Minibinder design against integration host factor subunit alpha

This site on Pseudoalteromonas integration host factor subunit alpha mixes nonpolar side chains with acidic and basic ones and with loop backbone. A binder has to cover the greasy surface without burying polar groups that have no partner.

Target sequence: MAISKTELADHVADAMKISKTDARGCVNAVIDAFCDALQAGQDVRVQGFGTLKVVQRNARLGRNPSTKEPVPIDACNTVQFKVSQRLKELLPNVK

Starting binder sequence: MSIEELLKALKKLIDEIFKKLEKKSKKNSKDIAKALTELIIFELILIGTKVMYKRAKKKKDKKAMKKIKKILENAIKNAKEALKKLDS

Co-folded model of the target and the binder:
């Protein structure tokens, strides 16, 4: 199950001993900052957490689902997250 | 203190906490995890309040300015406490 933005803000409110309303406002502003930076082609680095990077996916050939013929798919930008080594070391073991 | 001065103070504390966490990594993984989570939250508070401040300045929103100041003062208090725990 994933944590919602509201649940994240509640966690921040508890940790910082601020109102839930203030924590929501701050979390919303953080998300806005991430989006603005990424739209400007800038990476977002958060120490101890990781880096959001704008990357370009290569152009490739896809397939028309109706005719099965190859069709070009243009290069596009996307965002990758690179977790910090510190956080990676603290993740639970996967199996 | 001004909001700009509070932002600089929080950044300095974040940098100090990060330095100490890098040096303490080997022994107490649960305490390190808690301290890392707090550091990340302080970083997010810094980012969020910078955005809120820029907007509040544009709109000359005095209520927002007071709110931002309170958030930063609380974050600085909590960051100082976190740094103190790392020194013990």
């Amino acid at each position: 199950m994933a944590i919602s933005k509201t649940e994240l803000a509640d966690h921040v409110a508890d940790a910082m001993k601020i109102s839930k309303t203030d924590a929501r406002g701050c979390v919303n502003a953080v998300i806005d900052a991430f989006c603005d930076a990424l739209q400007a082609g800038q990476d977002v680095r958060v120490q101890g957490f990781g880096t959001l990077k704008v990357v370009q996916r290569n152009a490739r050939l896809g397939r028309n689902p109706s005719t099965k013929e190859p069709v070009p798919i243009d290069a596009c930008n996307t965002v990758q997250f690179k977790v910090s080594q510190r956080l990676k070391e603290l993740l639970p073991n996967v199996k | 203190m001004s909001i700009e001065e509070l932002l600089k103070a929080l950044k300095k504390l974040i940098d100090e906490i990060f330095k100490k966490l890098e040096k303490k990594s080997k022994k107490n993984s649960k305490d390190i995890a808690k301290a890392l989570t707090e550091l990340i939250i302080f970083e997010l508070i810094l980012i969020g309040t910078k955005v809120m401040y820029k907007r509040a300045k544009k709109k000359k929103d005095k209520k927002a300015m007071k709110k931002i100041k309170k958030i930063l003062e609380n974050a600085i208090k909590n960051a100082k406490e976190a740094l103190k725990k790392l020194d013990s």

The binder has three helices, and helix 2 supplies most of the contacts. Each mutant is made from the working design, the best sequence so far, and compared with it. All structures and outcomes here are computed predictions, not measurements. Residues are the binder's unless marked as the target's.

1. F18L, I40E and I71R change one residue in each helix. F18 rests on target Q47, I40 on target G48 and F49, and I71 on target D22. According to the model, the changes greatly decrease binding. No reliable placement emerges. A carboxylate at the nonpolar position 40 is a plausible cause, though it is not tested alone.

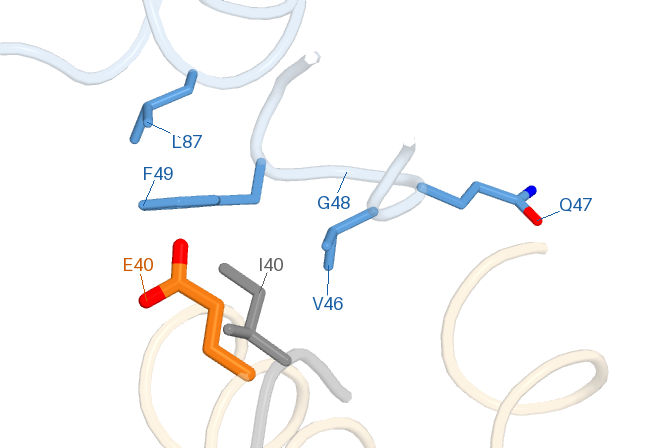
I40E near target Q47, G48 and F49, with the old side chain gray, the new one orange and target residues blue. Throughout, dashed lines are the polar contacts of just the one model drawn; the text goes by what most predictions agree on, which may be fewer bonds.

2. G48V and V51R lie in helix 2, where G48 grazes target C26, A29 and V30, and V51 meets target A29. Grafting them onto the working design greatly loosens its predicted grip. V48 contacts target A29 and V30, and R51 target A33, but other contacts go, including the salt bridge from R55 to target D32. Added bulk at 48 may displace the helix.

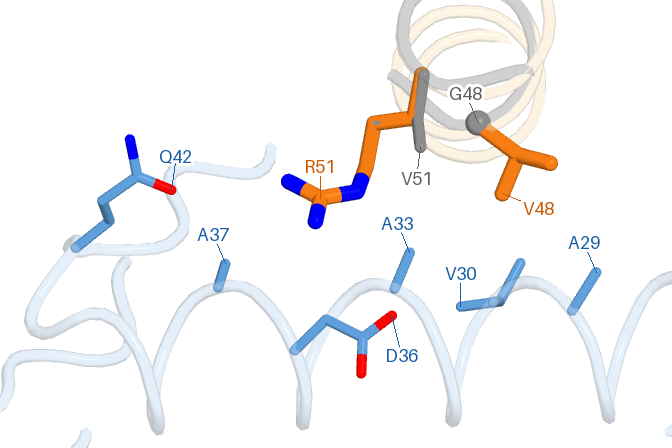
V51R and G48V near target A29, V30 and A33, with the old binder laid onto the new pose.

3. L44F, I47M and G48M surround target V30. L44 touches it and target V46, I47 touches it too, and G48 only skims it. The mutant is predicted to bind far worse. The model cannot place it with confidence, perhaps because phenylalanine and methionine overfill a tight space.

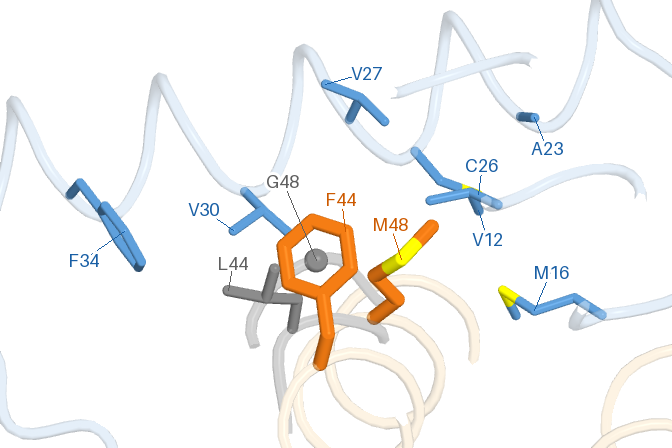
L44F and G48M near target C26, V30 and F34.

4. I40M, L44I and M52L are all nonpolar swaps. I40 lies against target G48 and F49, L44 against target V30 and V46, and M52 against target C26 and A29. This mutant is the weaker predicted binder. M40 and L52 keep the same partners, while I44 trades its own for target V12. That suggests leucine's shape matters at 44, beyond its greasiness.

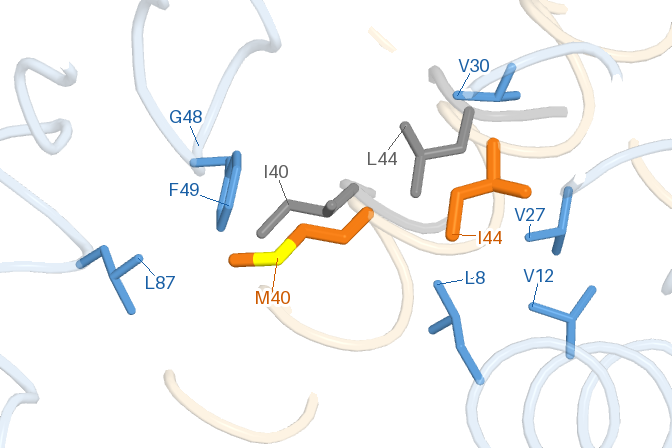
I40M and L44I near target V12, V30, G48 and F49.

5. L21I, K67R and N74S lie outside helix 2. The L21 backbone hydrogen-bonds to target R86, K67 forms a salt bridge with target D22, and N74 leans on target I18. Predicted binding improves, and the mutant becomes the working design. I21 and R67 preserve the old interactions, while S74 hydrogen-bonds to the backbone of target M16. A small hydroxyl may suit this spot, though the credit cannot be divided.

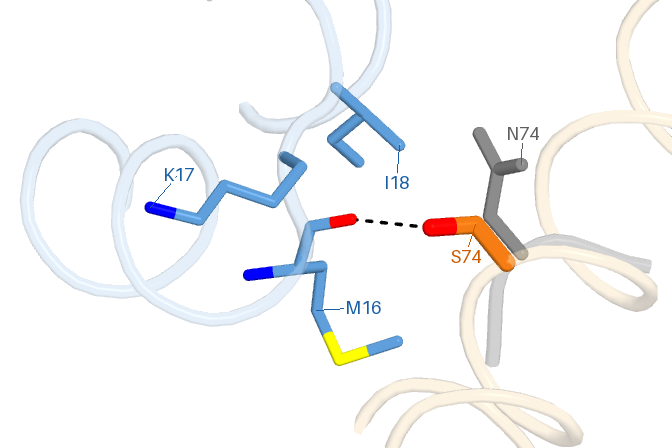
N74S near target M16, K17 and I18.

6. V51K and N78Q replace a valine touching target A29 and an asparagine hydrogen-bonded to the backbone of target M16. In the model they increase binding, and both are carried forward. K51 stretches along target A29, D32 and A33 to a salt bridge with target D36. Q78 lies against target M16 and K17, and I47 gains target F34. Lysine probably fits because its hydrocarbon stem covers the helix while its charge reaches an acid.

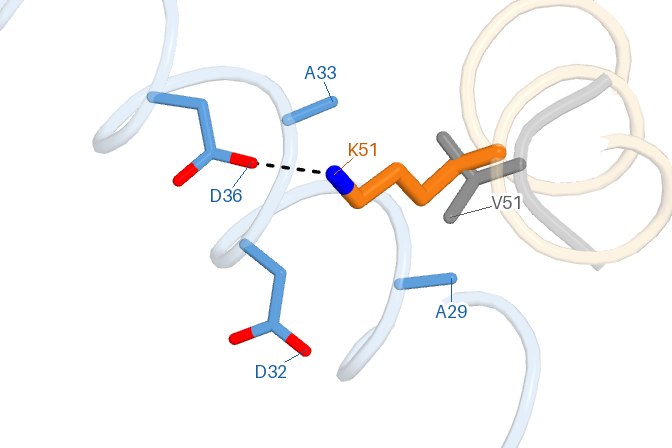
V51K near target A29, D32, A33 and D36.

7. L36D, L44E and S74G come together. L36 contacts target G48, R86 and L87, L44 contacts target V30, and S74 hydrogen-bonds to the backbone of target M16 and K17. The changes greatly loosen the working design's predicted grip. No dependable pose results. Burying glutamate beside target V30 is probably costly, and glycine both removes a hydroxyl and tends to destabilize helices.

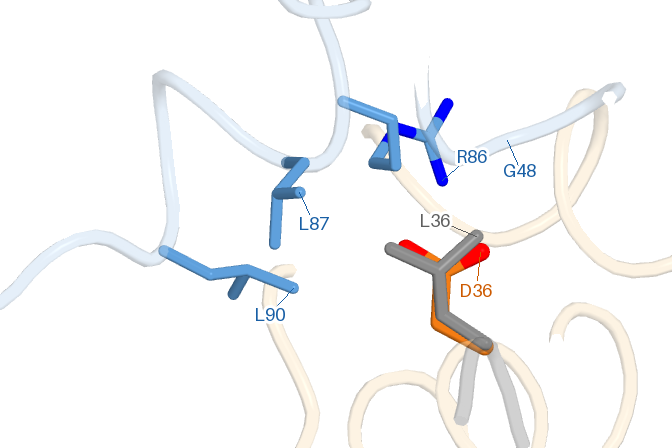
L36D near target G48, R86, L87 and L90, with the mutant laid onto the earlier design's pose.

8. I40L, I41L and G48M fall along helix 2. I40 meets target G48 and F49, I41 covers target V12, A15 and M16, and G48 brushes target C26, A29 and V30. The mutant binds far worse in the prediction. Its placement is uncertain. The leucine swaps are mild, so suspicion again falls on bulk at 48.

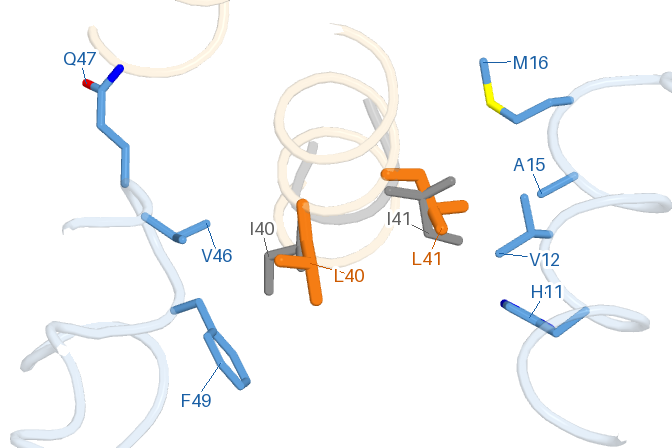
I41L and I40L near target V12, A15, M16 and F49.

9. K12S changes a residue with no lasting target contact, and S25P a loop residue that just reaches target R86. The mutant is predicted to be neither stronger nor weaker, so the working design stays. Neither position gains a partner. E43 loses a hydrogen bond to target Q47 and I71 its contact with target I18, apparently at little cost.

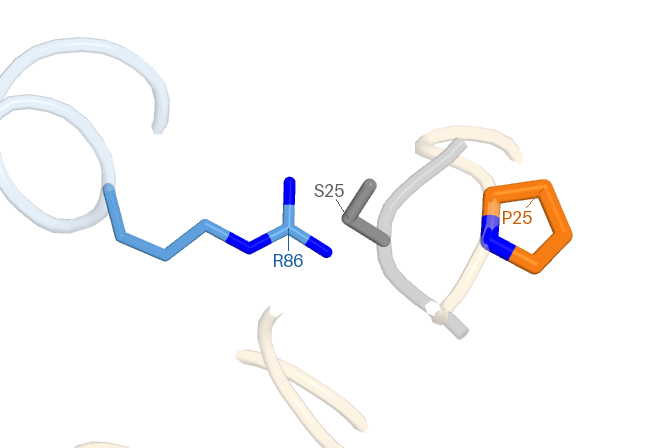
S25P near target R86.

10. F18M, L36F and I47F alter nonpolar residues. F18 touches target Q47, L36 touches target G48, R86 and L87, and I47 touches target V30 and F34. Modelled binding deteriorates sharply. M18 keeps its partner, F36 adds target L90, and F47 exchanges target V30 for target V46. However, hydrogen bonds from I21 to target R86 and from E43 to target Q47 disappear. The new rings may prop the surfaces apart.

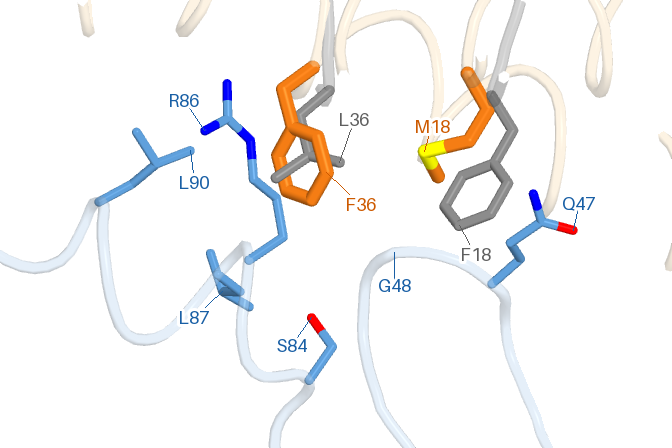
L36F and F18M near target Q47, G48, R86 and L90.

11. L36N, E43D and I45V change helix 2. L36 sits against target G48, R86 and L87, E43 contacts target V46 and hydrogen-bonds to target Q47, and I45 touches target M16. According to the model, binding increases, and all three enter the working design. N36 hydrogen-bonds to the backbone of target G48 and touches target L90. D43 keeps a bond to the backbone of target Q47, and V45 adds target C26. L39 and L44 gain contacts too, although I47 loses target V30. Compact side chains may let the helix settle closer.

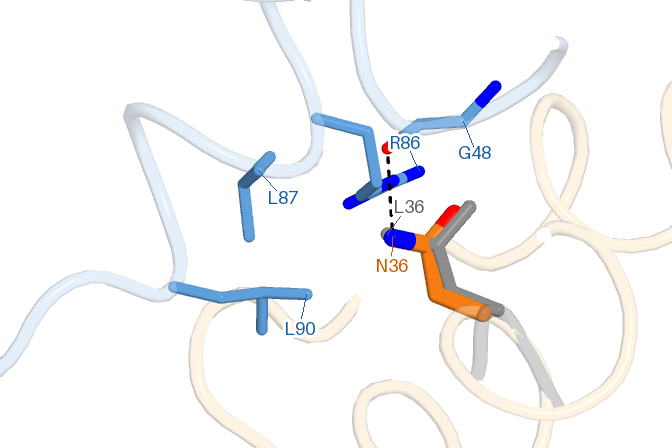
L36N near target G48, R86, L87 and L90.

12. F18N, F42M and R67Q replace residues contacting target Q47, M16 and D22, respectively; R67 also bonds to the backbone of target T21. Grafting them on leaves the predicted grip about the same, and they are not kept. N18 hydrogen-bonds to target Q47 and R86, M42 stays on target M16, and Q67 hydrogen-bonds to target D22. The backbone bonds from I21 and K24 to target R86 go, while E22 gains a salt bridge to it. Gains and losses may cancel.

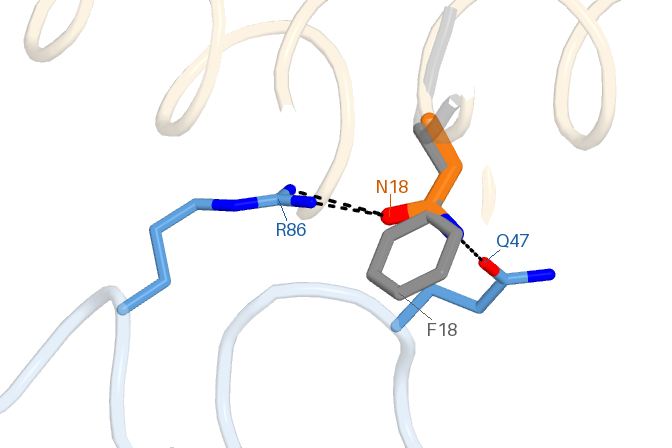
F18N near target Q47 and R86.

13. I41Y, F42Y and V45Y replace residues clustered on target M16. I41 also covers target V12 and A15, and V45 target C26. The mutant is expected to bind far worse. Y41 loses target M16, Y42 keeps it, and Y45 spreads onto target V12 and I18. K24 loses its bond to target R86. Despite the wider reach of Y45, the rings probably crowd this patch.

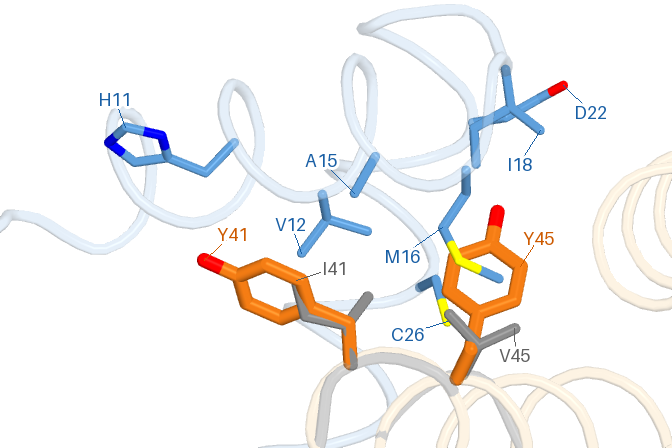
V45Y and I41Y near target V12, A15, M16 and C26.

14. F18L, D43S and I47L are combined. F18 rests on target Q47, D43 touches target V46 and bonds to the backbone of target Q47, and I47 meets target F34. This mutant is the weaker predicted binder. L47 keeps target F34 and adds target A33, but L18 and S43 hardly reach their old partners. Loosening both holds on target Q47 is the likely cost.

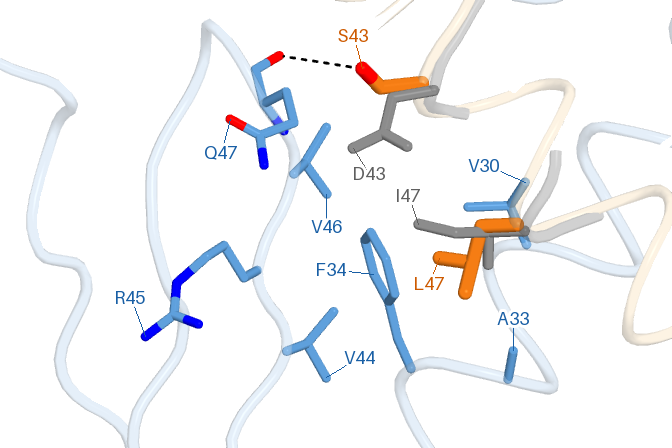
I47L and D43S near target A33, F34, V46 and Q47.

15. K26D changes a loop residue that grazes target R86, and I41T the residue covering target V12, A15 and M16. Predicted binding remains comparable, and the working design stands. D26 finds no steady partner. T41 touches target H11 and V12 and hydrogen-bonds to the histidine, which may offset the lost nonpolar contact.

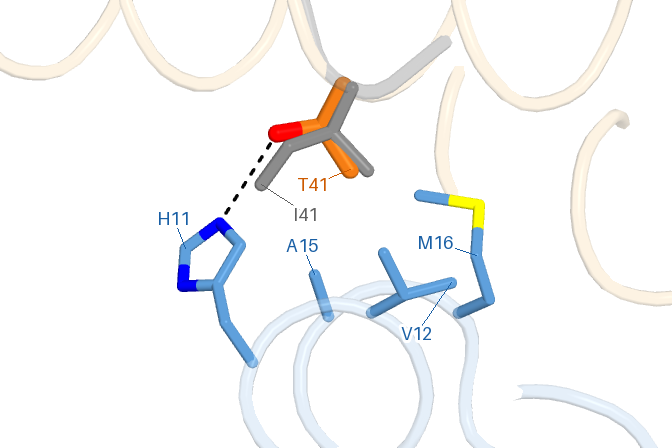
I41T near target H11, V12, A15 and M16.

16. K27Y, N28Y and R67H come together. K27 has no steady partner, N28 skims target E89 and L90, and R67 pairs with target D22 and the backbone of target T21. The model finds binding essentially unaffected, so none is retained. Y27 stays free, Y28 meets target L90, and H67 hydrogen-bonds to target D22. As with glutamine, a hydrogen bond seems able to stand in for the salt bridge.

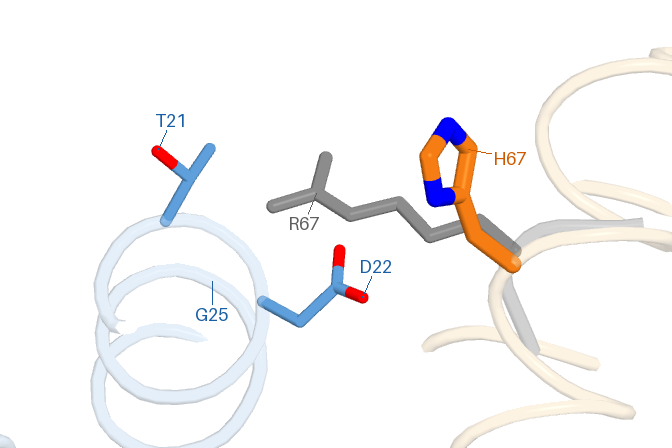
R67H near target T21, D22 and G25.

17. N28R and K70R put arginine in place of an asparagine brushing target E89 and L90 and a lysine with no regular partner. The predicted grip is about the same, and the working design is kept. R28 lies on target L90, and R70 forms a salt bridge with target D22. Such peripheral contacts may be too exposed to water to add much.

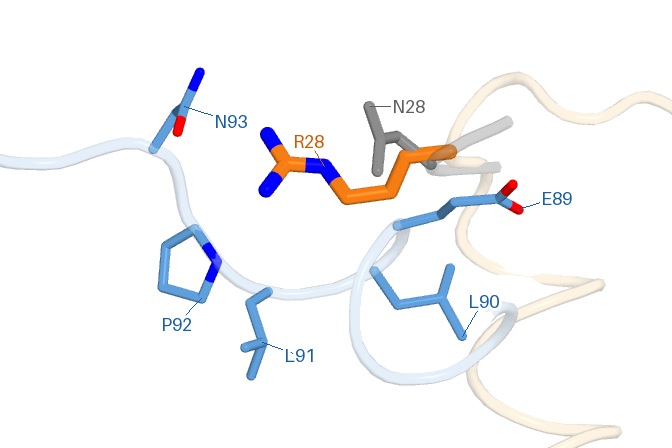
N28R near target E89, L90 and P92.

18. N36Q, G48M and K51Y enlarge residues of helix 2. N36 bonds to the backbone of target G48, binder G48 skims target C26, A29 and V30, and K51 runs along the target helix to a salt bridge with target D36. The mutant is predicted to bind far worse. It has no trustworthy pose. Crowding at 48 could explain this, although tyrosine also cannot form the salt bridge.

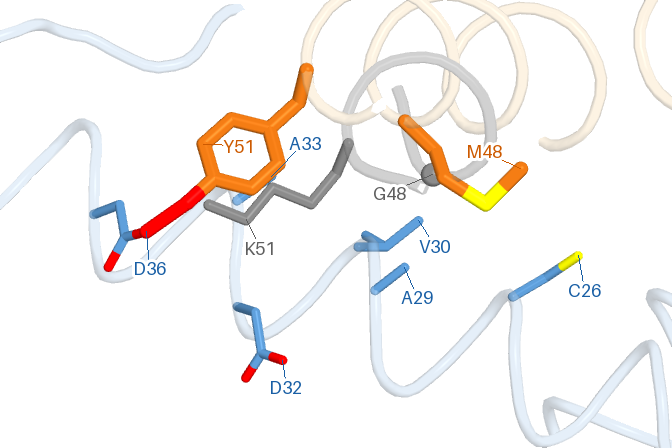
K51Y and G48M near target A29, V30, D32 and D36.

19. S29A changes a loop residue just within reach of target L90, and Q78M a residue lying on target M16 and K17. The mutant is computed to be neither stronger nor weaker and is not adopted. Both positions keep their neighbors, and I32 picks up target L90. Position 78 seems to accept a long side chain with or without an amide.

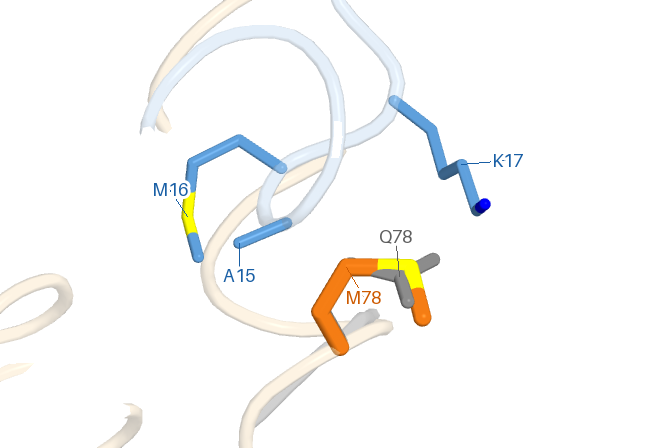
Q78M near target A15, M16 and K17.

The best design overall is mutant 11, which carries L21I, L36N, E43D, I45V, V51K, K67R, N74S and N78Q. It is predicted to bind far better than the start, and its interface is modelled with confidence.

Final binder sequence: MSIEELLKALKKLIDEIFKKIEKKSKKNSKDIAKANTELIIFDLVLIGTKKMYKRAKKKKDKKAMKRIKKILESAIKQAKEALKKLDS

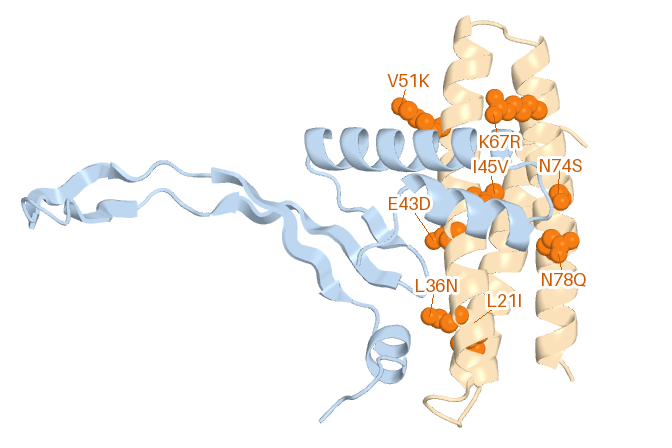
The final complex, with the target pale blue, the binder pale orange and side chains that differ from the start as orange spheres.

The predictions favor a close-fitting helix 2 with aliphatic side chains at its center: I40 on target G48 and F49, L44 on target V30 and V46, V45 on target M16 and C26, and I47 on target F34. Isoleucine or threonine serves at 41. Glycine is favored at 48, since every mutant with a larger residue there fares far worse, though always alongside other changes.

Around this core, the models favor short polar side chains that hydrogen-bond to target backbone: N36 to target G48, D43 to target Q47, and S74 to target M16 and K17. Long basic residues suit the acidic edge, with K51 reaching target D36 and R55 target D32. Position 67 accepts several hydrogen-bond donors toward target D22, and the loop changes tried at 25 to 29 make little difference.

The predictions argue against acids at 40 or 44, new aromatic rings along the contact face of helix 2, and weakening the contacts from 18 and 43 to target Q47 together. Each of these lessons is inferred from changes made in combination.